The starting design was a 67-residue minibinder modelled against a DinB family protein from Bacteroidota. All structures and binding effects described here were computed, and however plausible, they remain unmeasured predictions.

Target sequence: MNNHEKWMQVISQVSEQVEELFGTADDLSLNIKPAPDRWSVAQVLEHLILINESYIPVIRTVRNGQWKPGWLGSRPFMTRFWYRTIYSSIHPDNRKKNKTRPIWEPSASSIEPGIVNRFLQQQEDFKRWITEAQDLVEQNVIIHSPAGKFITYTVGGAIDIMTQHELRHLIQAKETWQEVQSQS

Starting binder sequence: MRRSRERELAEELIELVEALKENGLMPAELSAMFEYVFQRRIDGDDNVSISIEELEEMVREFKKMLR

Computed backbone of the complex, before any changes:
């Protein structure tokens, strides 16, 4: 299975499970936090939307020639370092908690109704974005992280990170849901 | 032993990125990001897995930049 098929399969898997688990849940339940310092299911879904959408302007600036990696950021050892470091930190088997970057922090207040449908629509936009980026994937074009312009990797590496991050947060959302349901 | 080697490499990398910054070869923001990552490794508060081979490659590459 090629990378494109793998990425589409992951996105579809996450979308199907989110719809199955949360699609008929009421919005109040989706907004219940399992603890004051832990996200609700709604906040986890908004976090994923924010991450995925943050790459849109990055790709635009690369295509328009408004950003290019510097010499160091374009070195294979540098892009490999950032890719491996980030990929391992967000791997589903890594149970250690990481603080998110401010640009990806979900709203602290209740997330507005319809978050599951917003997420599912964003997942379709994500698949379209990946399809439209295939030329950049094939050419190993280098982009920067939305969280910092000195953090660099290939477009293919970015999609690997993004889809792996969805799998990690799906596990988190499932665990949060089970905790919230058991509290009631 | 392996943790001691990883610690030695992380300490060396902090010195290298500082030297690269001081010589105008690395942006200060990037040097600070590296120092943060490597210092967490030294402190045992590392949320990421960075192999000894990757740390050794980084040392070699940063030393090449300083030559």
């Amino acid at each position: 299975m090629n990378n494109h098929e793998k990425w589409m399969q992951v996105i579809s898997q996450v979308s199907e499970q989110v719809e199955e688990l949360f699609g008929t849940a009421d919005d109040l339940s989706l907004n219940i936090k399992p603890a004051p310092d832990r996200w609700s299911v709604a906040q986890v879904l908004e976090h994923l939307i924010l991450i995925n959408e943050s790459y849109i302007p990055v790709i635009r600036t690369v295509r328009n020639g408004q950003w290019k990696p510097g010499w160091l950021g374009s070195r294979p050892f540098m892009t490999r370092f950032w890719y491996r470091t980030i990929y391992s930190s967000i791997h589903p088997d890594n149970r250690k908690k990481n603080k998110t970057r401010p640009i990806w922090e979900p709203s602290a207040s209740s997330i507005e109704p319809g978050i599951v449908n917003r997420f599912l629509q964003q997942q379709e936009d994500f698949k379209r974005w990946i399809t439209e980026a295939q030329d950049l994937v094939e050419q190993n074009v280098i982009i920067h992280s939305p969280a910092g312009k000195f953090i660099t990797y290939t477009v293919g590496g970015a999609i690997d990170i993004m889809t792996q991050h969805e799998l990690r947060h799906l596990i988190q959302a499932k665990e949060t849901w089970q905790e919230v349901q058991s509290q009631s | 032993m392996r943790r001691s080697r990883e610690r030695e490499l992380a300490e060396e990398l902090i010195e290298l990125v500082e030297a690269l910054k001081e010589n105008g070869l690395m942006p200060a923001e990037l040097s600070a990001m590296f120092e943060y990552v490597f210092q967490r490794r030294i402190d045992g508060d590392d949320n990421v897995s960075i192999s000894i081979e990757e740390l050794e490659e980084m040392v070699r590459e940063f030393k090449k930049m300083l030559r």

The binder's second and third helices lay against a largely hydrophobic helical stretch of the target, running from W71 to S89. Helix 2 and the loop before it also reached target loop residues F150 and I151. The binder's loop between helices 2 and 3 ran past target T85 and S88 toward K96 and N98.

## Round 1: R2→E

Binder R2, in helix 1, had no lasting contact with the target. The predicted effect of R2→E was that binding became neither stronger nor weaker. The glutamate also stayed clear of the target, which probably explains why reversing the charge mattered little. The starting design remained the current lead.

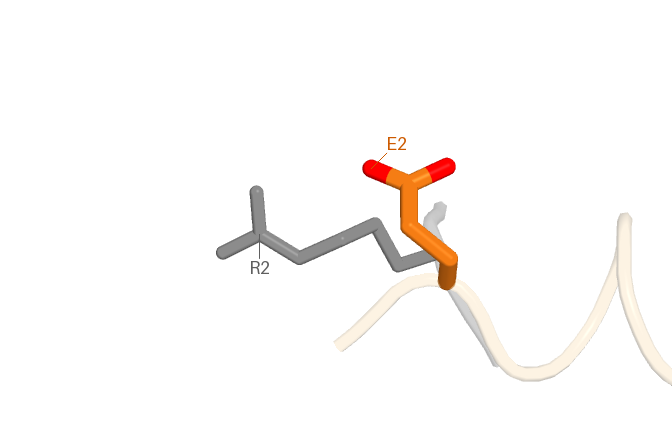
R2→E, with no target residue near enough to draw; close-ups show the old side chain in gray, the new one in orange and target residues in blue. Dashes in these pictures mark polar contacts in a single prediction; only those that persist from model to model count as bonds in the text.

## Round 2: E54→K

Binder E54, in helix 3, lay against target R84 and formed a salt bridge with it. Carrying E54→K, the design was predicted to be a far weaker binder than the current lead. It could not be placed reliably on the target. Lysine presumably turned an attraction to the arginine into repulsion, and the edit was dropped.

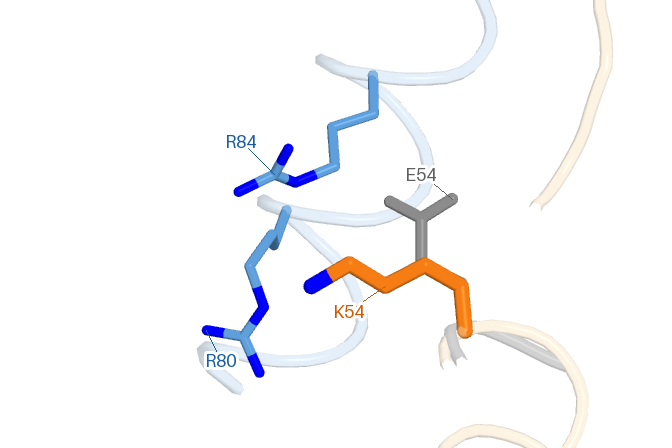
E54→K laid onto the earlier pose, with target R80 and R84.

## Round 3: N47→R and F62→Y

Binder loop residue N47 touched target K96 and hydrogen-bonded to N94 and N98, while binder F62, in helix 3, rested on target F77 and M78. Predicted affinity for the N47→R, F62→Y variant fell sharply, and no dependable pose emerged. Arginine may have been repelled by nearby target lysines, or the tyrosine hydroxyl may have suited its nonpolar surroundings poorly. The effects could not be separated, and neither edit was kept.

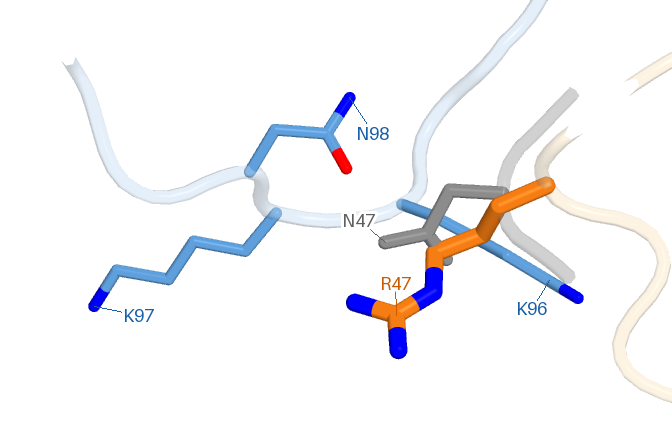
N47→R beside target K96, K97 and N98.

## Round 4: E57→D

Binder E57, in helix 3, touched target F77 and formed a salt bridge with R80. After E57→D, computed affinity was essentially unchanged. The shorter aspartate lost F77 but kept the bridge, suggesting that charge mattered more than reach. Elsewhere, binder M26 and L30 met target L72, binder N47 met target K97, and binder M65 left target W71. The current lead stood.

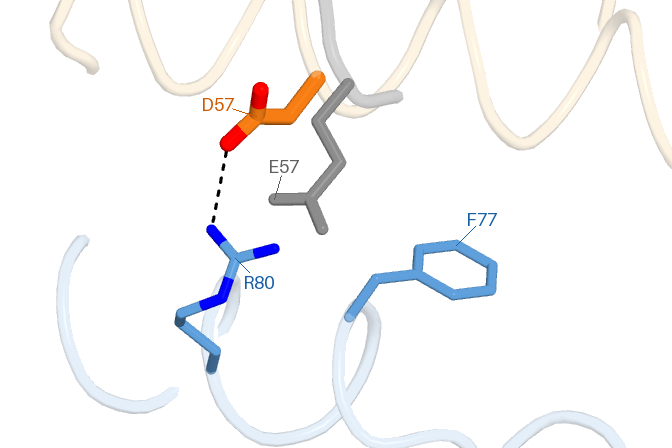
E57→D with target F77 and R80.

## Round 5: E61→Y

Binder E61, in helix 3, leaned against target F77. The E61→Y variant was predicted to be a much worse binder than the current lead. Its placement was too uncertain for contacts to explain the loss. A bulky ring might fit poorly here, or the lost negative charge might have complemented this basic region of the target. Glutamate was retained.

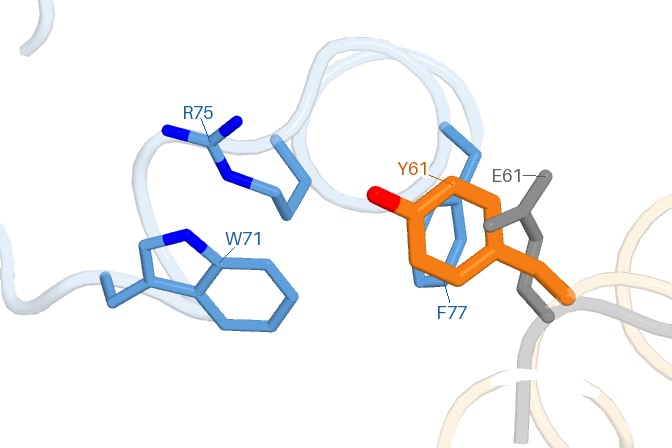
E61→Y near target W71, R75 and F77.

## Round 6: M65→L

Binder M65, near the end of helix 3, touched target W71 and L72. The predicted effect of M65→L was much weaker binding. Leucine kept W71 but lost L72, so the longer, more flexible methionine may have been needed to span both. The edit was discarded.

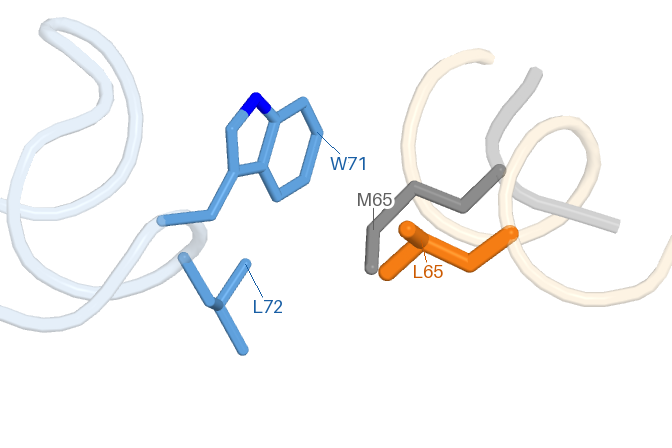
M65→L with target W71 and L72.

## Round 7: N47→S and S51→P

Both edits lay in the binder's loop before helix 3, where N47 engaged target N94, K96 and N98, and S51 made no regular target contact. Carrying N47→S and S51→P, the design was expected to be a stronger binder than the current lead. Serine kept only the K96 contact, while proline settled against target R84. The asparagine's hydrogen bonds thus appeared dispensable, and proline may have stiffened the loop, though neither edit could be credited alone. The pair was carried forward in the new lead.

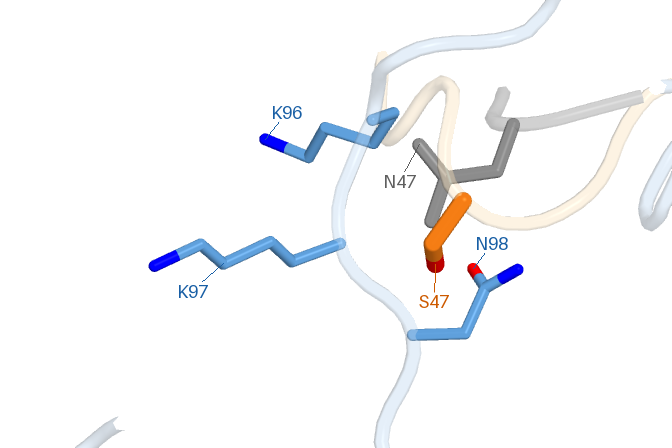
N47→S beside target K96, K97 and N98.

## Round 8: L30→F and F38→M

In binder helix 2, L30 touched target F150 and F38 touched target F81. Predicted affinity for the L30→F, F38→M variant went down. Yet F30 reached target L72, M78 and W82 as well as F150, and M38 stayed on F81. The contacts therefore did not explain the decline or show which edit caused it. Both were dropped.

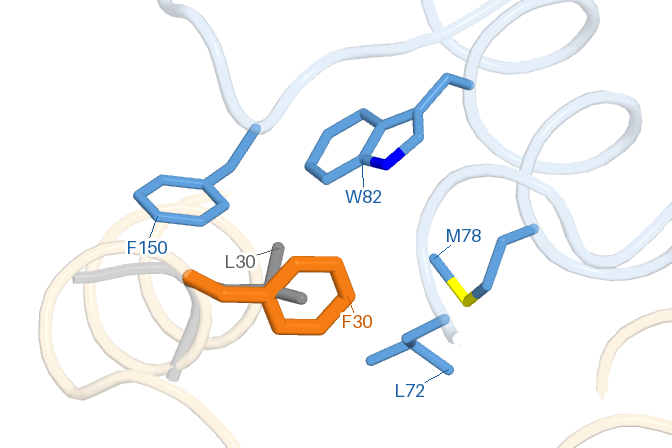
L30→F among target L72, M78, W82 and F150.

## Round 9: V48→I

In the current lead, binder loop residue V48 only grazed target T85 and S89. After V48→I, computed affinity improved. Isoleucine sat firmly against T85, and binder S47 gained a backbone hydrogen bond to target S88. The extra carbon probably filled a small gap and helped seat the loop. This variant became the current lead.

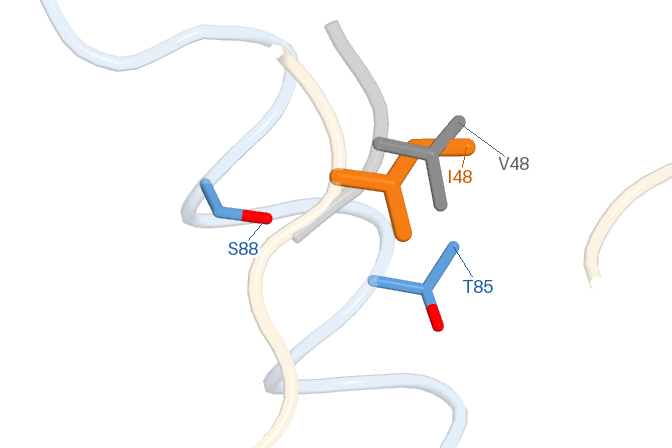
V48→I with target T85 and S88, the old binder laid onto the new pose.

## Round 10: L30→M and E61→Y

Binder L30 now touched target W82 and F150, and binder E61 still met target F77. The L30→M, E61→Y variant was predicted to bind far worse than the current lead. M30 traded W82 for L72 while keeping F150, and Y61 lay against F77. Binder F34 picked up target W82, and binder E54 exchanged packing against target R80 for a salt bridge with it. These changes offered no clear explanation, but E61→Y had been damaging alone and was the likelier cause. Neither edit was kept.

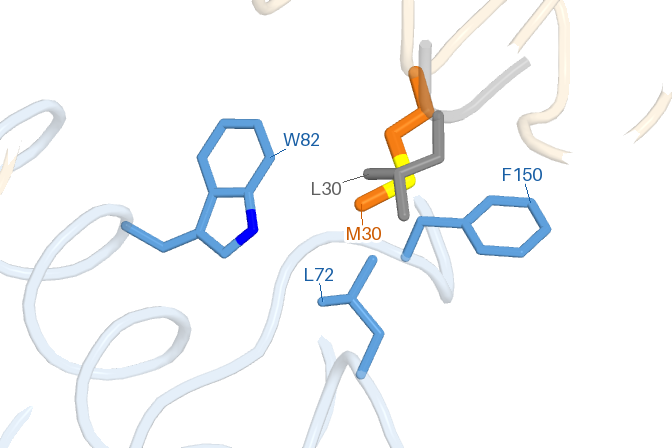
L30→M with target L72, W82 and F150.

## Round 11: I50→S and E54→K

Binder loop residue I50 rested on target F81, while binder E54 touched target R80 and was salt-bridged to R84. The predicted effect of I50→S with E54→K was far weaker binding, and the complex could not be modelled with confidence. The charge reversal could account for this, as in round 2, so any cost of removing the hydrophobic isoleucine remained unknown. The current lead was retained.

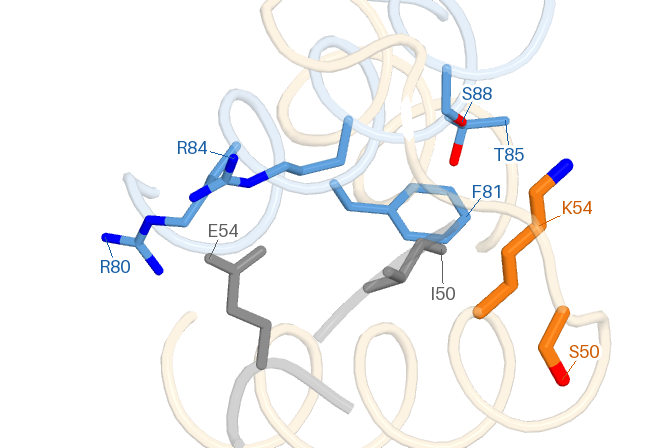
I50→S and E54→K laid onto the earlier pose, with target R80, F81, R84, T85 and S88.

## Round 12: R3→K

Binder R3, in helix 1, lay outside the interface. Carrying R3→K, the design was expected to bind about as well as the current lead. Lysine preserved the charge and likewise made no lasting target contact, which probably explains why little changed. The edit was not adopted.

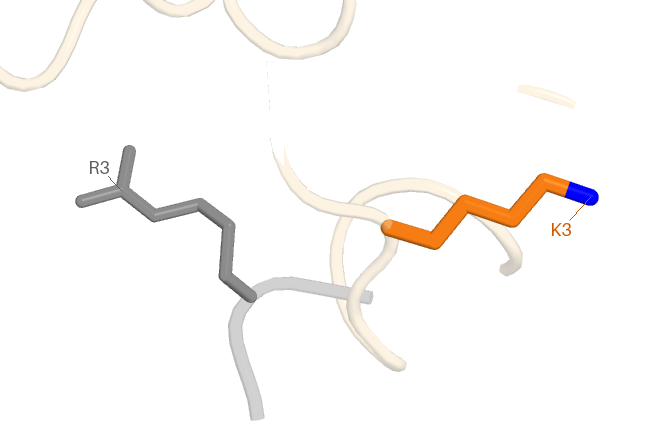
R3→K, the old binder laid onto the new pose, with no target residue near enough to draw.

## Round 13: P27→W and E57→V

Binder P27, in the loop before helix 2, touched target F150, while binder E57 met target F77 and paired with R80. Predicted affinity for the P27→W, E57→V variant dropped steeply. The binder shifted, leaving W27 just brushing target T85 and V57 out of contact. Binder M33, D45 and S47 also lost their respective contacts with target W82, K96 and S88. The bulky tryptophan, the missing salt bridge or both could have been responsible, and the pair was discarded.

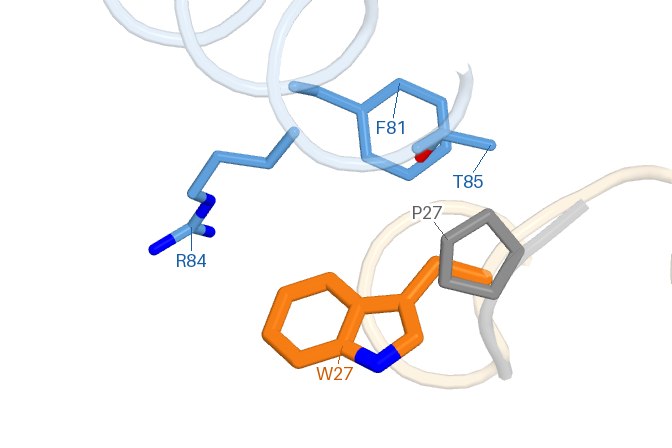
P27→W with target F81, R84 and T85, the old binder laid onto the new pose.

## Round 14: F34→L

Binder F34, in helix 2, lay against target M78 and F81 in the current lead. After F34→L, computed affinity improved. Leucine kept both contacts and also reached target W82. A smaller, branched side chain may have nested among these bulky residues more easily than a rigid ring. The edit was carried forward.

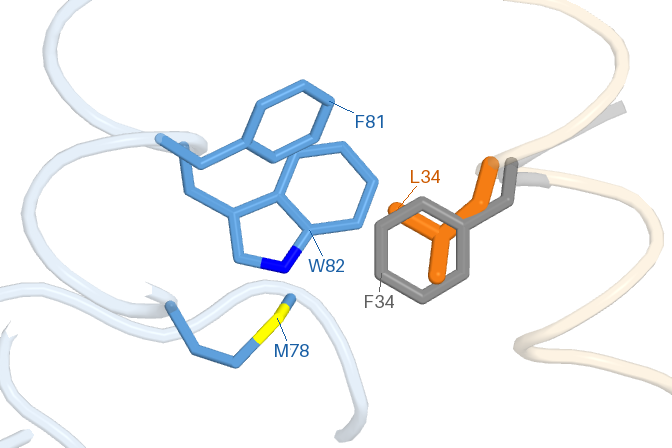
F34→L with target M78, F81 and W82.

## Round 15: R2→E and S49→K

Binder R2 was away from the target, and binder loop residue S49 hydrogen-bonded to target S88 through its backbone. The R2→E, S49→K variant was predicted to be about as good a binder as the current lead. E2 remained out of contact, while K49 kept the bond and added packing against S88. A backbone interaction can plausibly survive such a change of side chain. Neither edit was adopted.

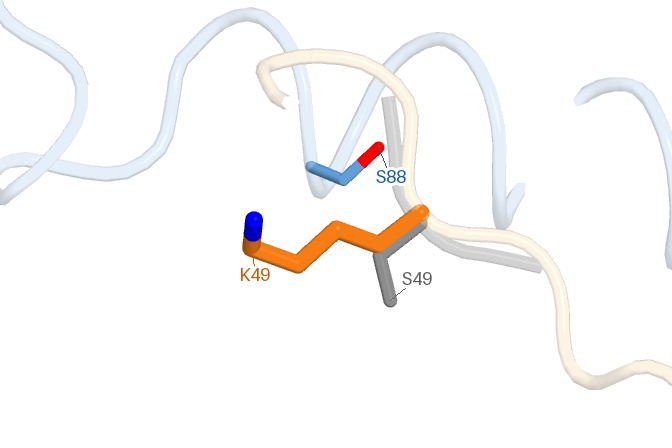
S49→K beside target S88.

## Round 16: F38→L

Binder F38, in helix 2, rested against target F81. The predicted effect of F38→L was binding of about the same strength. Leucine maintained the contact, suggesting that an aromatic ring was not essential here. The current lead kept its phenylalanine.

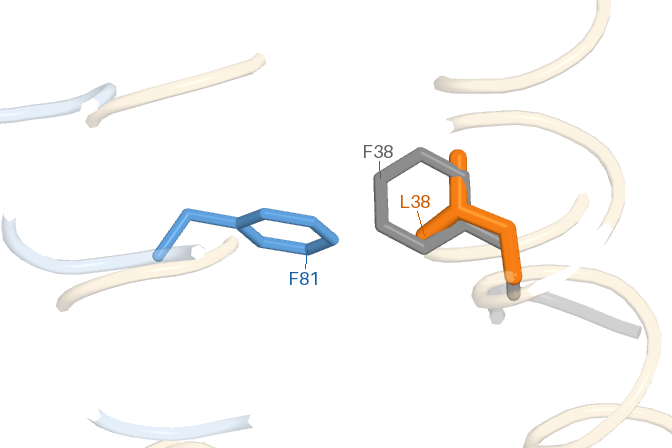
F38→L beside target F81.

## The final design and the target's preferences

The best design was the round 14 variant, carrying F34→L, N47→S, V48→I and S51→P. It had a confidently modelled interface and was predicted to bind far better than the starting design.

Final binder sequence: MRRSRERELAEELIELVEALKENGLMPAELSAMLEYVFQRRIDGDDSISIPIEELEEMVREFKKMLR

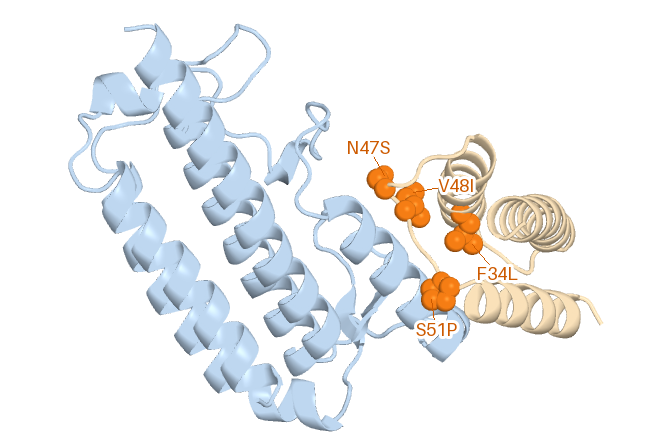
The final complex, with the target in pale blue, the binder in pale orange and side chains that differ from the start as orange spheres.

The predictions favored hydrophobic coverage of target F77, M78, F81 and W82, supplied by binder M33, L34, V37, F38, I50, M58 and F62. Leucine was preferred to phenylalanine at binder position 34, while either served at 38. At the edges, binder P27, E29 and L30 met target F150, and binder M65 spanned target W71 and L72, where leucine fell short.

Target R84 and R80 were matched by acidic side chains: glutamate at binder position 54, and glutamate or aspartate at 57. In the binder's loop, the predictions favored isoleucine at 48 against target T85 and the S47 and P51 pair, with backbone hydrogen bonds to target S88 and S89. Binder positions 2, 3 and 49 tolerated the substitutions tried.

The clearest edits to avoid, by predicted affinity, were E54→K, E61→Y and M65→L. The pairs N47→R with F62→Y, L30→F with F38→M, and P27→W with E57→V were also disfavored, although no single member could be blamed.